# Mutating a minibinder against S-adenosylmethionine decarboxylase

Target, an Actinomycetes S-adenosylmethionine decarboxylase proenzyme: MICAAYDLLDCAAPNPEPGDLLNAMRAAVAKLGATILGELPVLFQPHGITCVLVLAESHLIVSTWPEHHLAHVDLFTCRADTDAEQALQPIVDIVRSKKIHGQRIRRAMPPRQTRMCAL

Starting binder, 64 residues: SRIEGLLRQQDAVFSFFMRRIEYYFGEDYNDPDYYYYSRDEYIKYIFKKVRKFFSKIAKKILNS

Predicted complex (target, then binder):
């Protein structure tokens, strides 16, 4: 499995409302041209939210860390031809990140995994 | 298969949540006012939510 992983640094709005974050994630998925199979928002205490969108043969996860002015964006996919950076701009915009670190990695998986990651 | 792929996605999602839970209960987290859920409460809550969520998706796939 191949992942595109982005650290959205220096977020000026690191704790969006769950609905607003989900809307930004849906906009990103529309750019990817994928069908959403399910959405799982999870709120953490004391702060932060992790939202998971499961797509056909991929998933998108956004985790916010308001205490660190930080968001993580993870796109896990079996497709290699996906342009993740352009698609993720609505998420970058909703948290108002000032600095982005991104990388594409082949992730180690539990036994019996196939390592495929679209970036 | 689509179900095998979905099971790998479930494992990845669960691992992602576990990293956040372990951060709150790890040595690097330094919030002196922390008083929220226990580690076991978070794990049980997340495990139940993730399993239920992926089970629902799997049923949709099998019925399509």

The site on the target spans largely hydrophobic strands (Leu37, Val42, Val52, Val54, Ile61, Trp65), a loop from Phe44 to Gly48, and the helical residues Glu67 and His68. The binder meets it with two helices and their connecting loop.

All structures and binding outcomes here come from computation, not measurement. Each candidate mutates the parent, the best binder so far, and replaces it only by ranking higher.

## 1. F16W, F54W

Binder Phe16 rests on target Thr50, Ile61 and Ser63, and binder Phe54 on target Val54. With tryptophan at both, affinity will probably decrease. Trp16 trades target Thr50 for His72 and Asp74, while Trp54 keeps its partner. The larger rings may fit less comfortably.

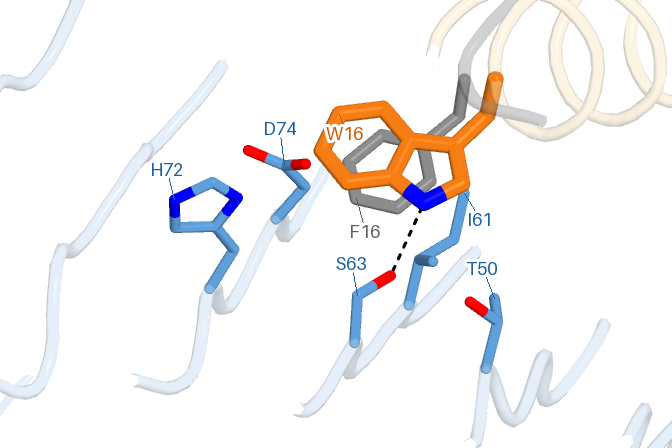
F16W, old side chain gray and new orange, with target Thr50, Ile61, Ser63, His72 and Asp74 in blue. The close-ups each come from a single predicted structure, whose polar contacts are dashed; the text counts only contacts that most of the models share.

## 2. S1N, G5A

Ser1 and Gly5, at the binder's N-terminus, have no stable target partner. The mutations are expected to leave binding as is. Neither replacement engages the target, which likely explains the tolerance.

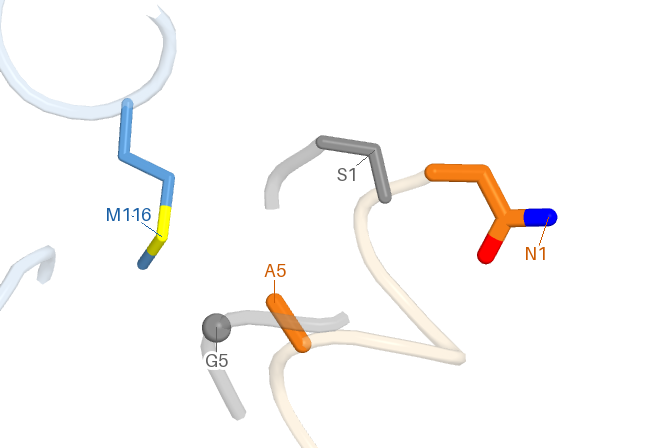
G5A and S1N, with target Met116.

## 3. Q9L, A12R

In binder helix 1, Gln9 hydrogen-bonds to the target's Ser58 backbone, while Ala12 is free. Predicted binding under these mutations is preserved. Leu9 meets target Val54 and His59, but Arg12 approaches target Arg107, so repulsion may offset the new packing.

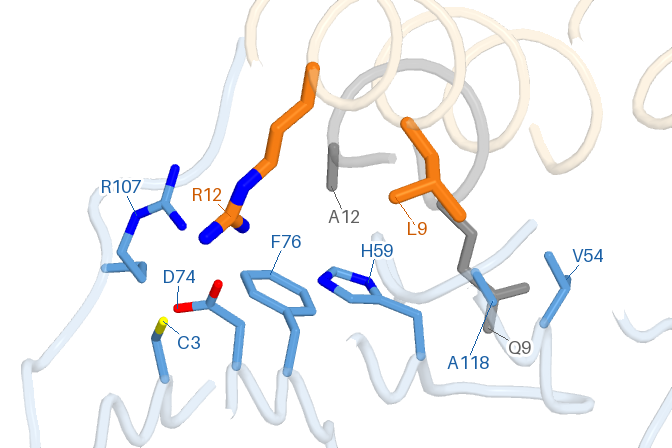
Q9L and A12R, with target Val54, His59 and Arg107.

## 4. L6Q, R20F, Y24K

Binder Leu6 makes no lasting contact. Arg20 lies against target Phe44, Gly48 and Trp65, hydrogen-bonding to Thr50 and the Thr64 backbone. Binder Tyr24 touches target Phe44 and bonds to the His47 backbone. With all three replaced, affinity will probably fall sharply. No reliable pose emerges, plausibly because those hydrogen bonds help position helix 1.

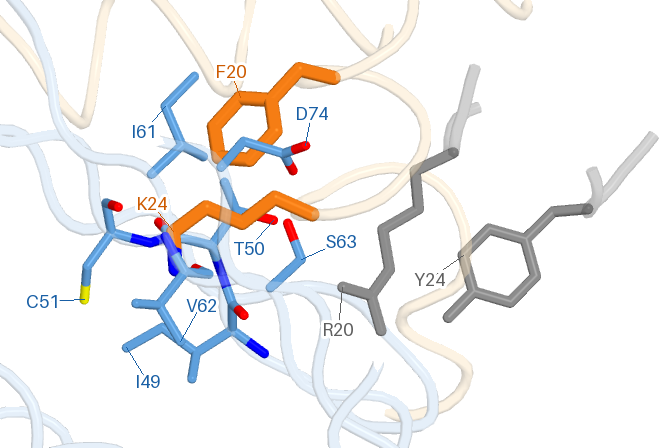
R20F and Y24K overlaid on the parent's pose, with target Thr50, Ile61 and Ser63.

## 5. Q9D, Y34H, I57Q

Binder Gln9 bonds to target Ser58, Tyr34 covers target Pro46, and Ile57 sits on target Leu37 and Val54. These mutations are expected to weaken binding. Asp9 and Gln57 only graze the target, and His34 disengages. Polar replacements probably cover these hydrophobic surfaces poorly.

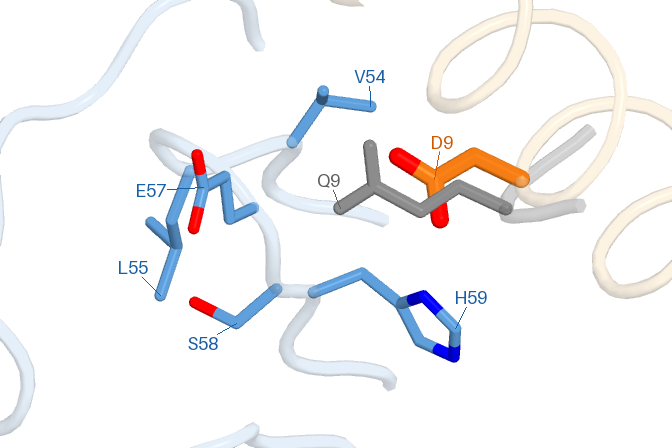
Q9D, with target Val54, Ser58 and His59.

## 6. G5A, Q9L

Binder Gly5 is free, and Gln9 bonds to target Ser58. Modelled binding is preserved. Ala5 stays free and Leu9 meets target His59. Elsewhere, hydrogen bonds form to target Glu67 and Leu37 while some strand packing is lost, perhaps an even exchange.

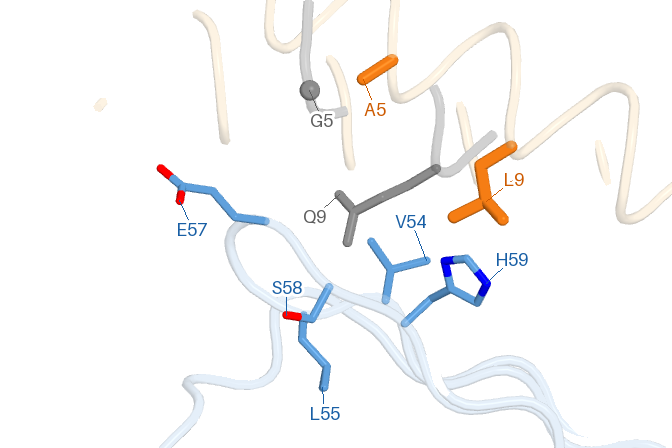
Q9L and G5A, with target Ser58 and His59.

## 7. R20V, I57L

Binder Arg20 spans target Phe44, Thr50, Thr64 and Trp65, while Ile57 covers target Leu37 and Val54. With both mutated, affinity will probably drop steeply. The binder cannot be placed reliably. Valine lacks arginine's reach and hydrogen bonding, a likely cause, though I57L may contribute.

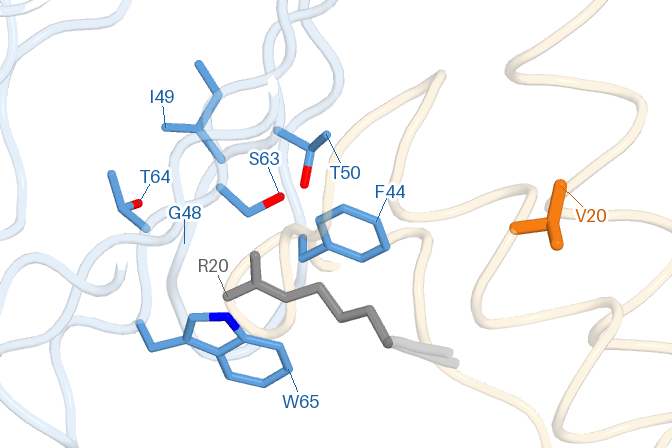
R20V overlaid on the parent's pose, with target Phe44, Thr50, Thr64 and Trp65.

## 8. F17N, Y42E

Binder Phe17 contacts target Val42, Phe44, Thr50 and Val52. Binder Tyr42 also touches target Phe44 and bonds to the Gln45 backbone. The pair is expected to weaken binding greatly. With no dependable pose, contacts cannot explain the loss or assign it to either mutation.

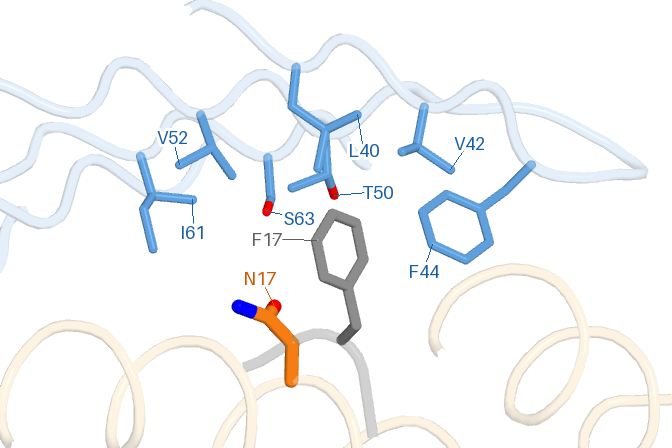
F17N overlaid on the parent's pose, with target Val42, Phe44, Thr50 and Val52.

## 9. Y23F, Y45H

Binder Tyr23 leans on target Trp65 and hydrogen-bonds to His68, while binder Tyr45 skims target Val42. Computed binding is preserved. Phe23 retains the ring contact and His45 is free, suggesting that the hydroxyl at position 23 is dispensable.

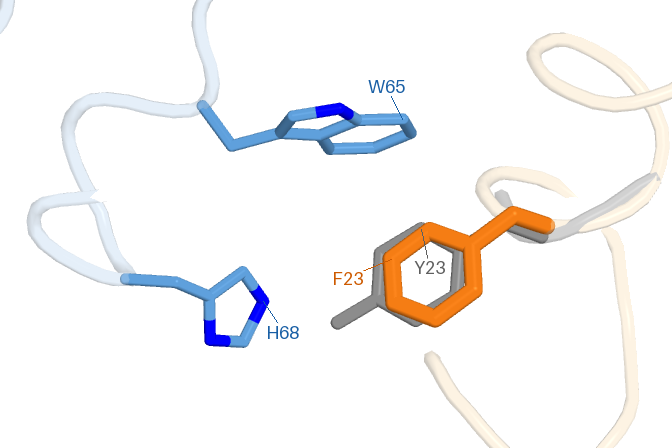
Y23F, with target Trp65 and His68.

## 10. R8K, K60Q

Binder Arg8 has no regular partner, and Lys60 brushes target Leu37. After these mutations, affinity will probably stay put. The replacements behave like the originals, consistent with peripheral positions.

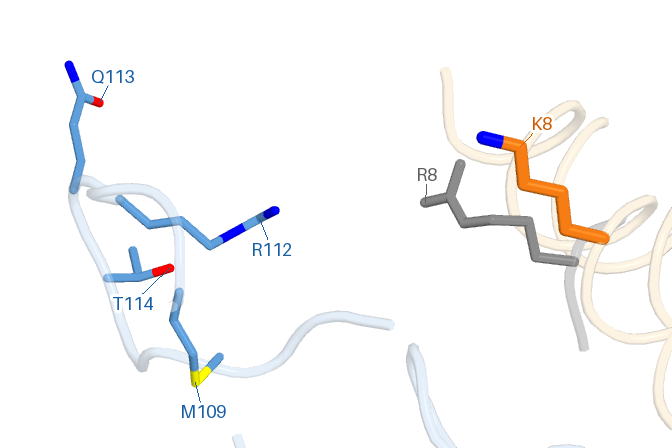
R8K, with target Met109, Arg112, Gln113 and Thr114.

## 11. A12L, F54L

Binder Ala12 is free, and Phe54 rests on target Val54. Two leucines are expected to weaken binding. Leu12 scarcely reaches target His59, Leu54 loses contact, and binder Gln9 and Phe16 also shed interactions. Shorter reach at 54 or disturbance of helix 1 could be responsible.

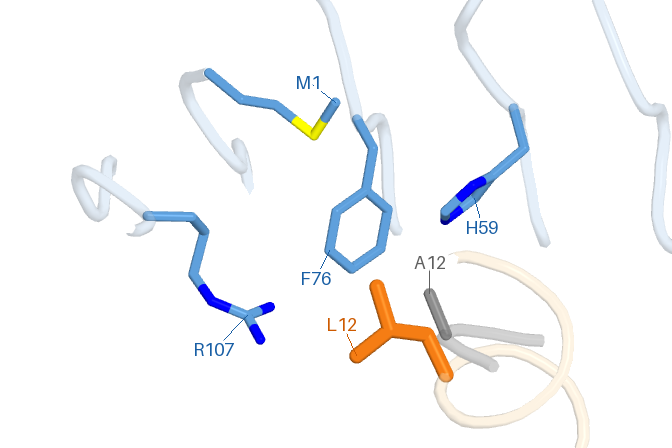
A12L, with target His59, Phe76 and Arg107.

## 12. D31V, K49F

Asp31 in the binder's loop is unengaged, and Lys49 in helix 2 lies on target Val42. Predicted binding is severely impaired. The pose becomes uncertain, so contacts offer no explanation, though one or both positions may prefer polar side chains.

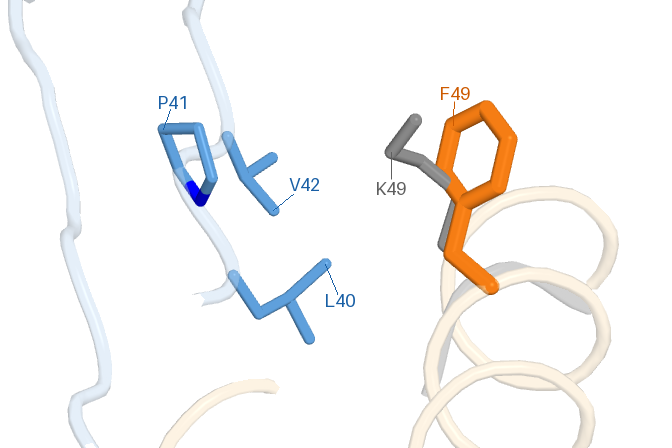
K49F, with target Leu40, Pro41 and Val42.

## 13. Q9L, F17S

Binder Gln9 bonds to target Ser58, and Phe17 covers target Val42, Phe44, Thr50 and Val52. With these mutations, affinity will probably increase, making this the new parent.

Leu9 meets target His59, and Ser17 keeps only target Phe44. Binder Ile21 and Tyr24 gain packing on the target's loop, while several strand contacts disappear. A smaller residue at 17 may let helix 1 settle toward that loop. Q9L appeared in two neutral candidates, which points toward F17S or the combination.

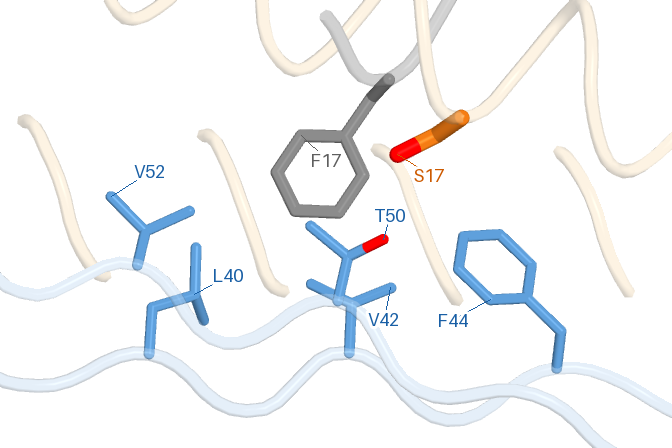
F17S, with target Val42, Phe44, Thr50 and Val52.

## 14. L9Q, V13T, Y37L

Binder Leu9 sits on target His59, Val13 skims target Leu40 and Val52, and Tyr37 brushes target Gln45. The mutations are expected to weaken binding greatly. No trustworthy pose results. Added polarity facing the strands may be costly, as may losing the loop tyrosine.

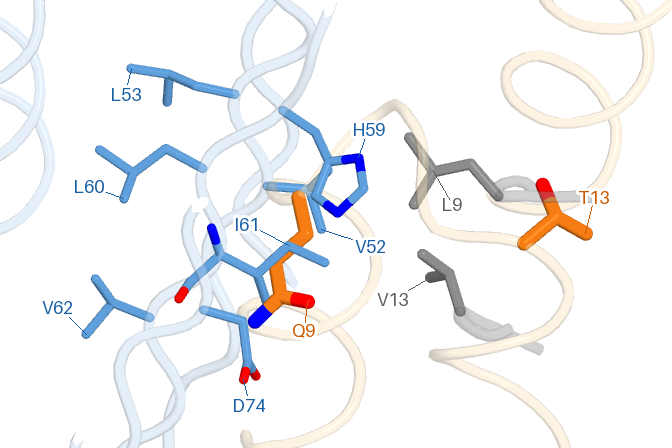
L9Q and V13T overlaid on the parent's pose, with target Val52, His59 and Ile61.

## 15. F16M, Y35L, Y42E

Binder Phe16 now lacks a stable partner, and Tyr35 touches target Gln45. Binder Tyr42 contacts target Phe44 and bonds to the Leu43 and Gln45 backbones. Modelled binding is improved, and all three mutations carry forward.

Met16 reaches target Ile61, Leu35 disengages, and Glu42 keeps the bond to target Gln45, which gains hydrogen bonds from binder Tyr34 and Tyr37. Flexible methionine and a better-seated loop may both help. Y42E also appeared in candidate 8, so the accompanying mutations seem to matter.

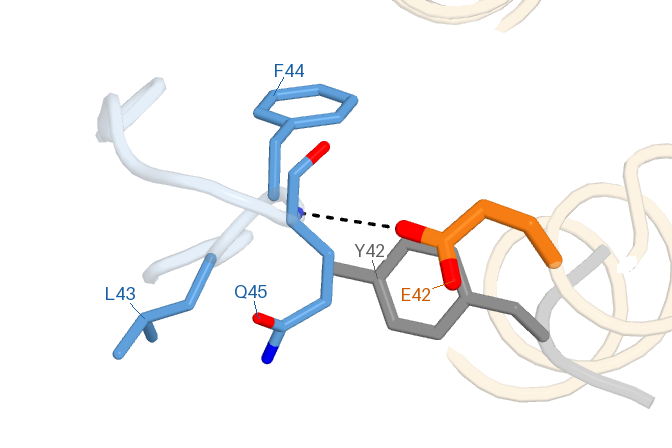
Y42E, with target Leu43, Phe44 and Gln45.

## 16. Y37L, E42Y, K49L

Binder Tyr37 and Glu42 hydrogen-bond to target Gln45, while Lys49 touches target Leu40 and bonds to the Pro41 backbone. With these replaced, affinity will probably decrease. Leu37 lets go, Tyr42 regains target Phe44, and Leu49 covers target Leu40 and Val42. The added packing apparently cannot repay the lost hydrogen bonds and the withdrawal of binder Ile21 and Ile46 from target Phe44.

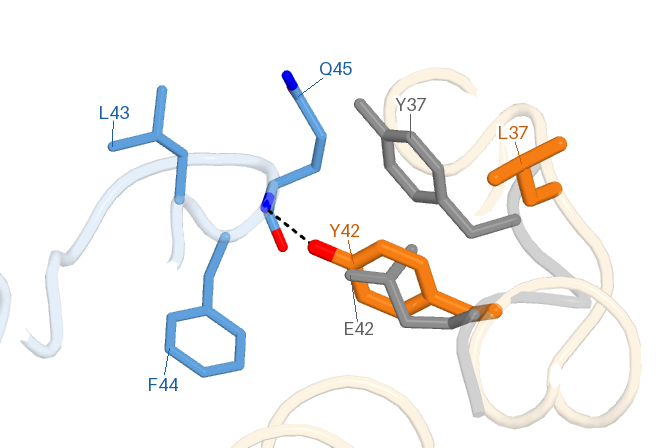
E42Y and Y37L, with target Leu43, Phe44 and Gln45.

## 17. Y24E, E42N

Binder Tyr24 lies on target Pro46 and Glu67, hydrogen-bonding to Glu67 and the His47 backbone. Binder Glu42 bonds to target Gln45. The pair is expected to weaken binding sharply. Glu24 puts negative charge beside target Glu67, a likely repulsion, and Asn42 hardly reaches target Gln45.

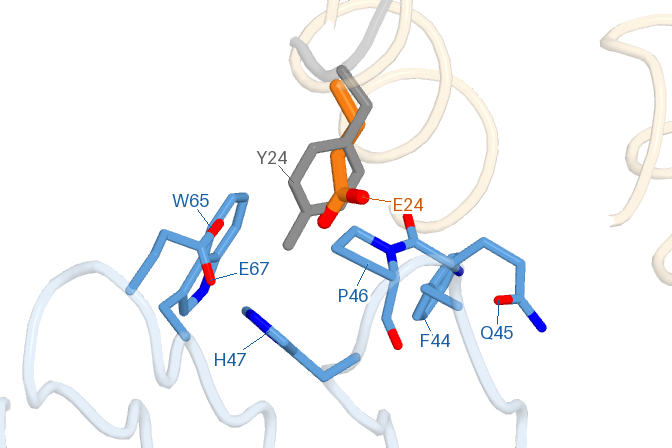
Y24E, with target Pro46, His47 and Glu67.

## 18. A12R, K49Q

Binder Ala12 is free, while Lys49 engages target Leu40 and Pro41. Predicted binding is improved, and this candidate becomes the parent. Arg12 forms a salt bridge with target Asp74, whereas Gln49 only grazes target Leu40. The charge pair is a plausible cause, though neither mutation is isolated. In candidate 3, Arg12 lay near target Arg107 instead, so its value may depend on how helix 1 sits.

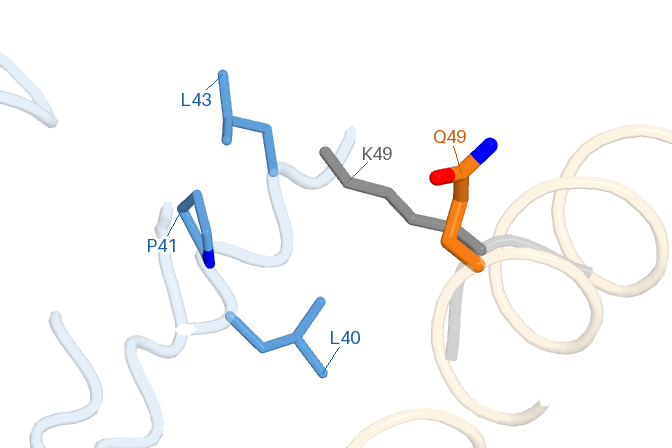
K49Q, with target Leu40, Pro41 and Leu43.

## 19. Y24G, I61Q

Binder Tyr24 contacts target Pro46, His47 and Glu67, and binder Ile61 skims target Leu37. With both mutated, affinity will probably fall steeply. Both replacements make only glancing contact, the pose moves, and binder Arg20 loses its bond to target Thr64. The tyrosine likely anchors this end of helix 1, which glycine may also loosen.

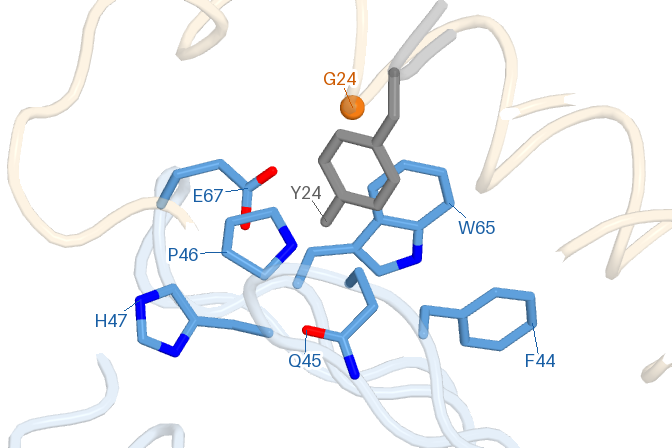
Y24G, with target Pro46, His47 and Glu67.

## What the target wants

Candidate 18 is the best overall, with predicted binding far better than the start and a confidently modelled interface. It carries Q9L, A12R, F16M, F17S, Y35L, Y42E and K49Q.

Final binder: SRIEGLLRLQDRVFSMSMRRIEYYFGEDYNDPDYLYYSRDEEIKYIFKQVRKFFSKIAKKILNS

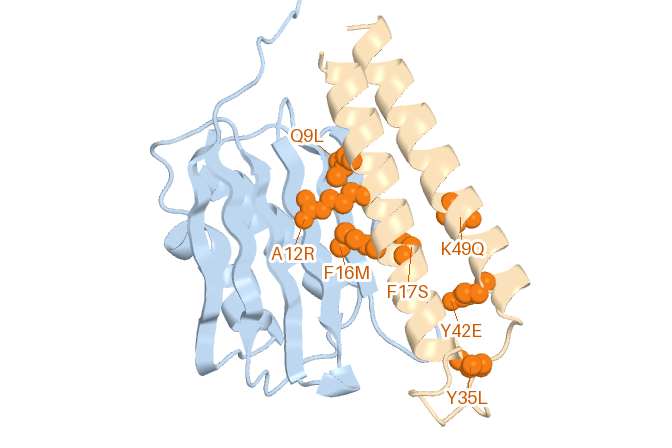
The final complex, target pale blue and binder pale orange, with side chains changed from the start as orange spheres.

In binder helix 1, the predictions favor side chains that both pack and hydrogen-bond: Arg20 by target Phe44, Thr64 and Trp65, and Tyr24 by target Pro46 and Glu67. They also favor hydrophobic residues at binder positions 9, 13, 16 and 21, a small serine at 17, and arginine at 12 facing target Asp74. Either tyrosine or phenylalanine serves at 23.

Elsewhere, they favor binder Tyr37 and Glu42 hydrogen-bonding to target Gln45, a polar residue at 49, and binder Phe53, Phe54 and Ile57 covering the target's Leu37 and Val54 patch.

They disfavor replacing binder Arg20 or Tyr24, placing an acid beside target Glu67, and resizing binder Phe54. Because every candidate combines mutations, these preferences for individual positions remain inferences.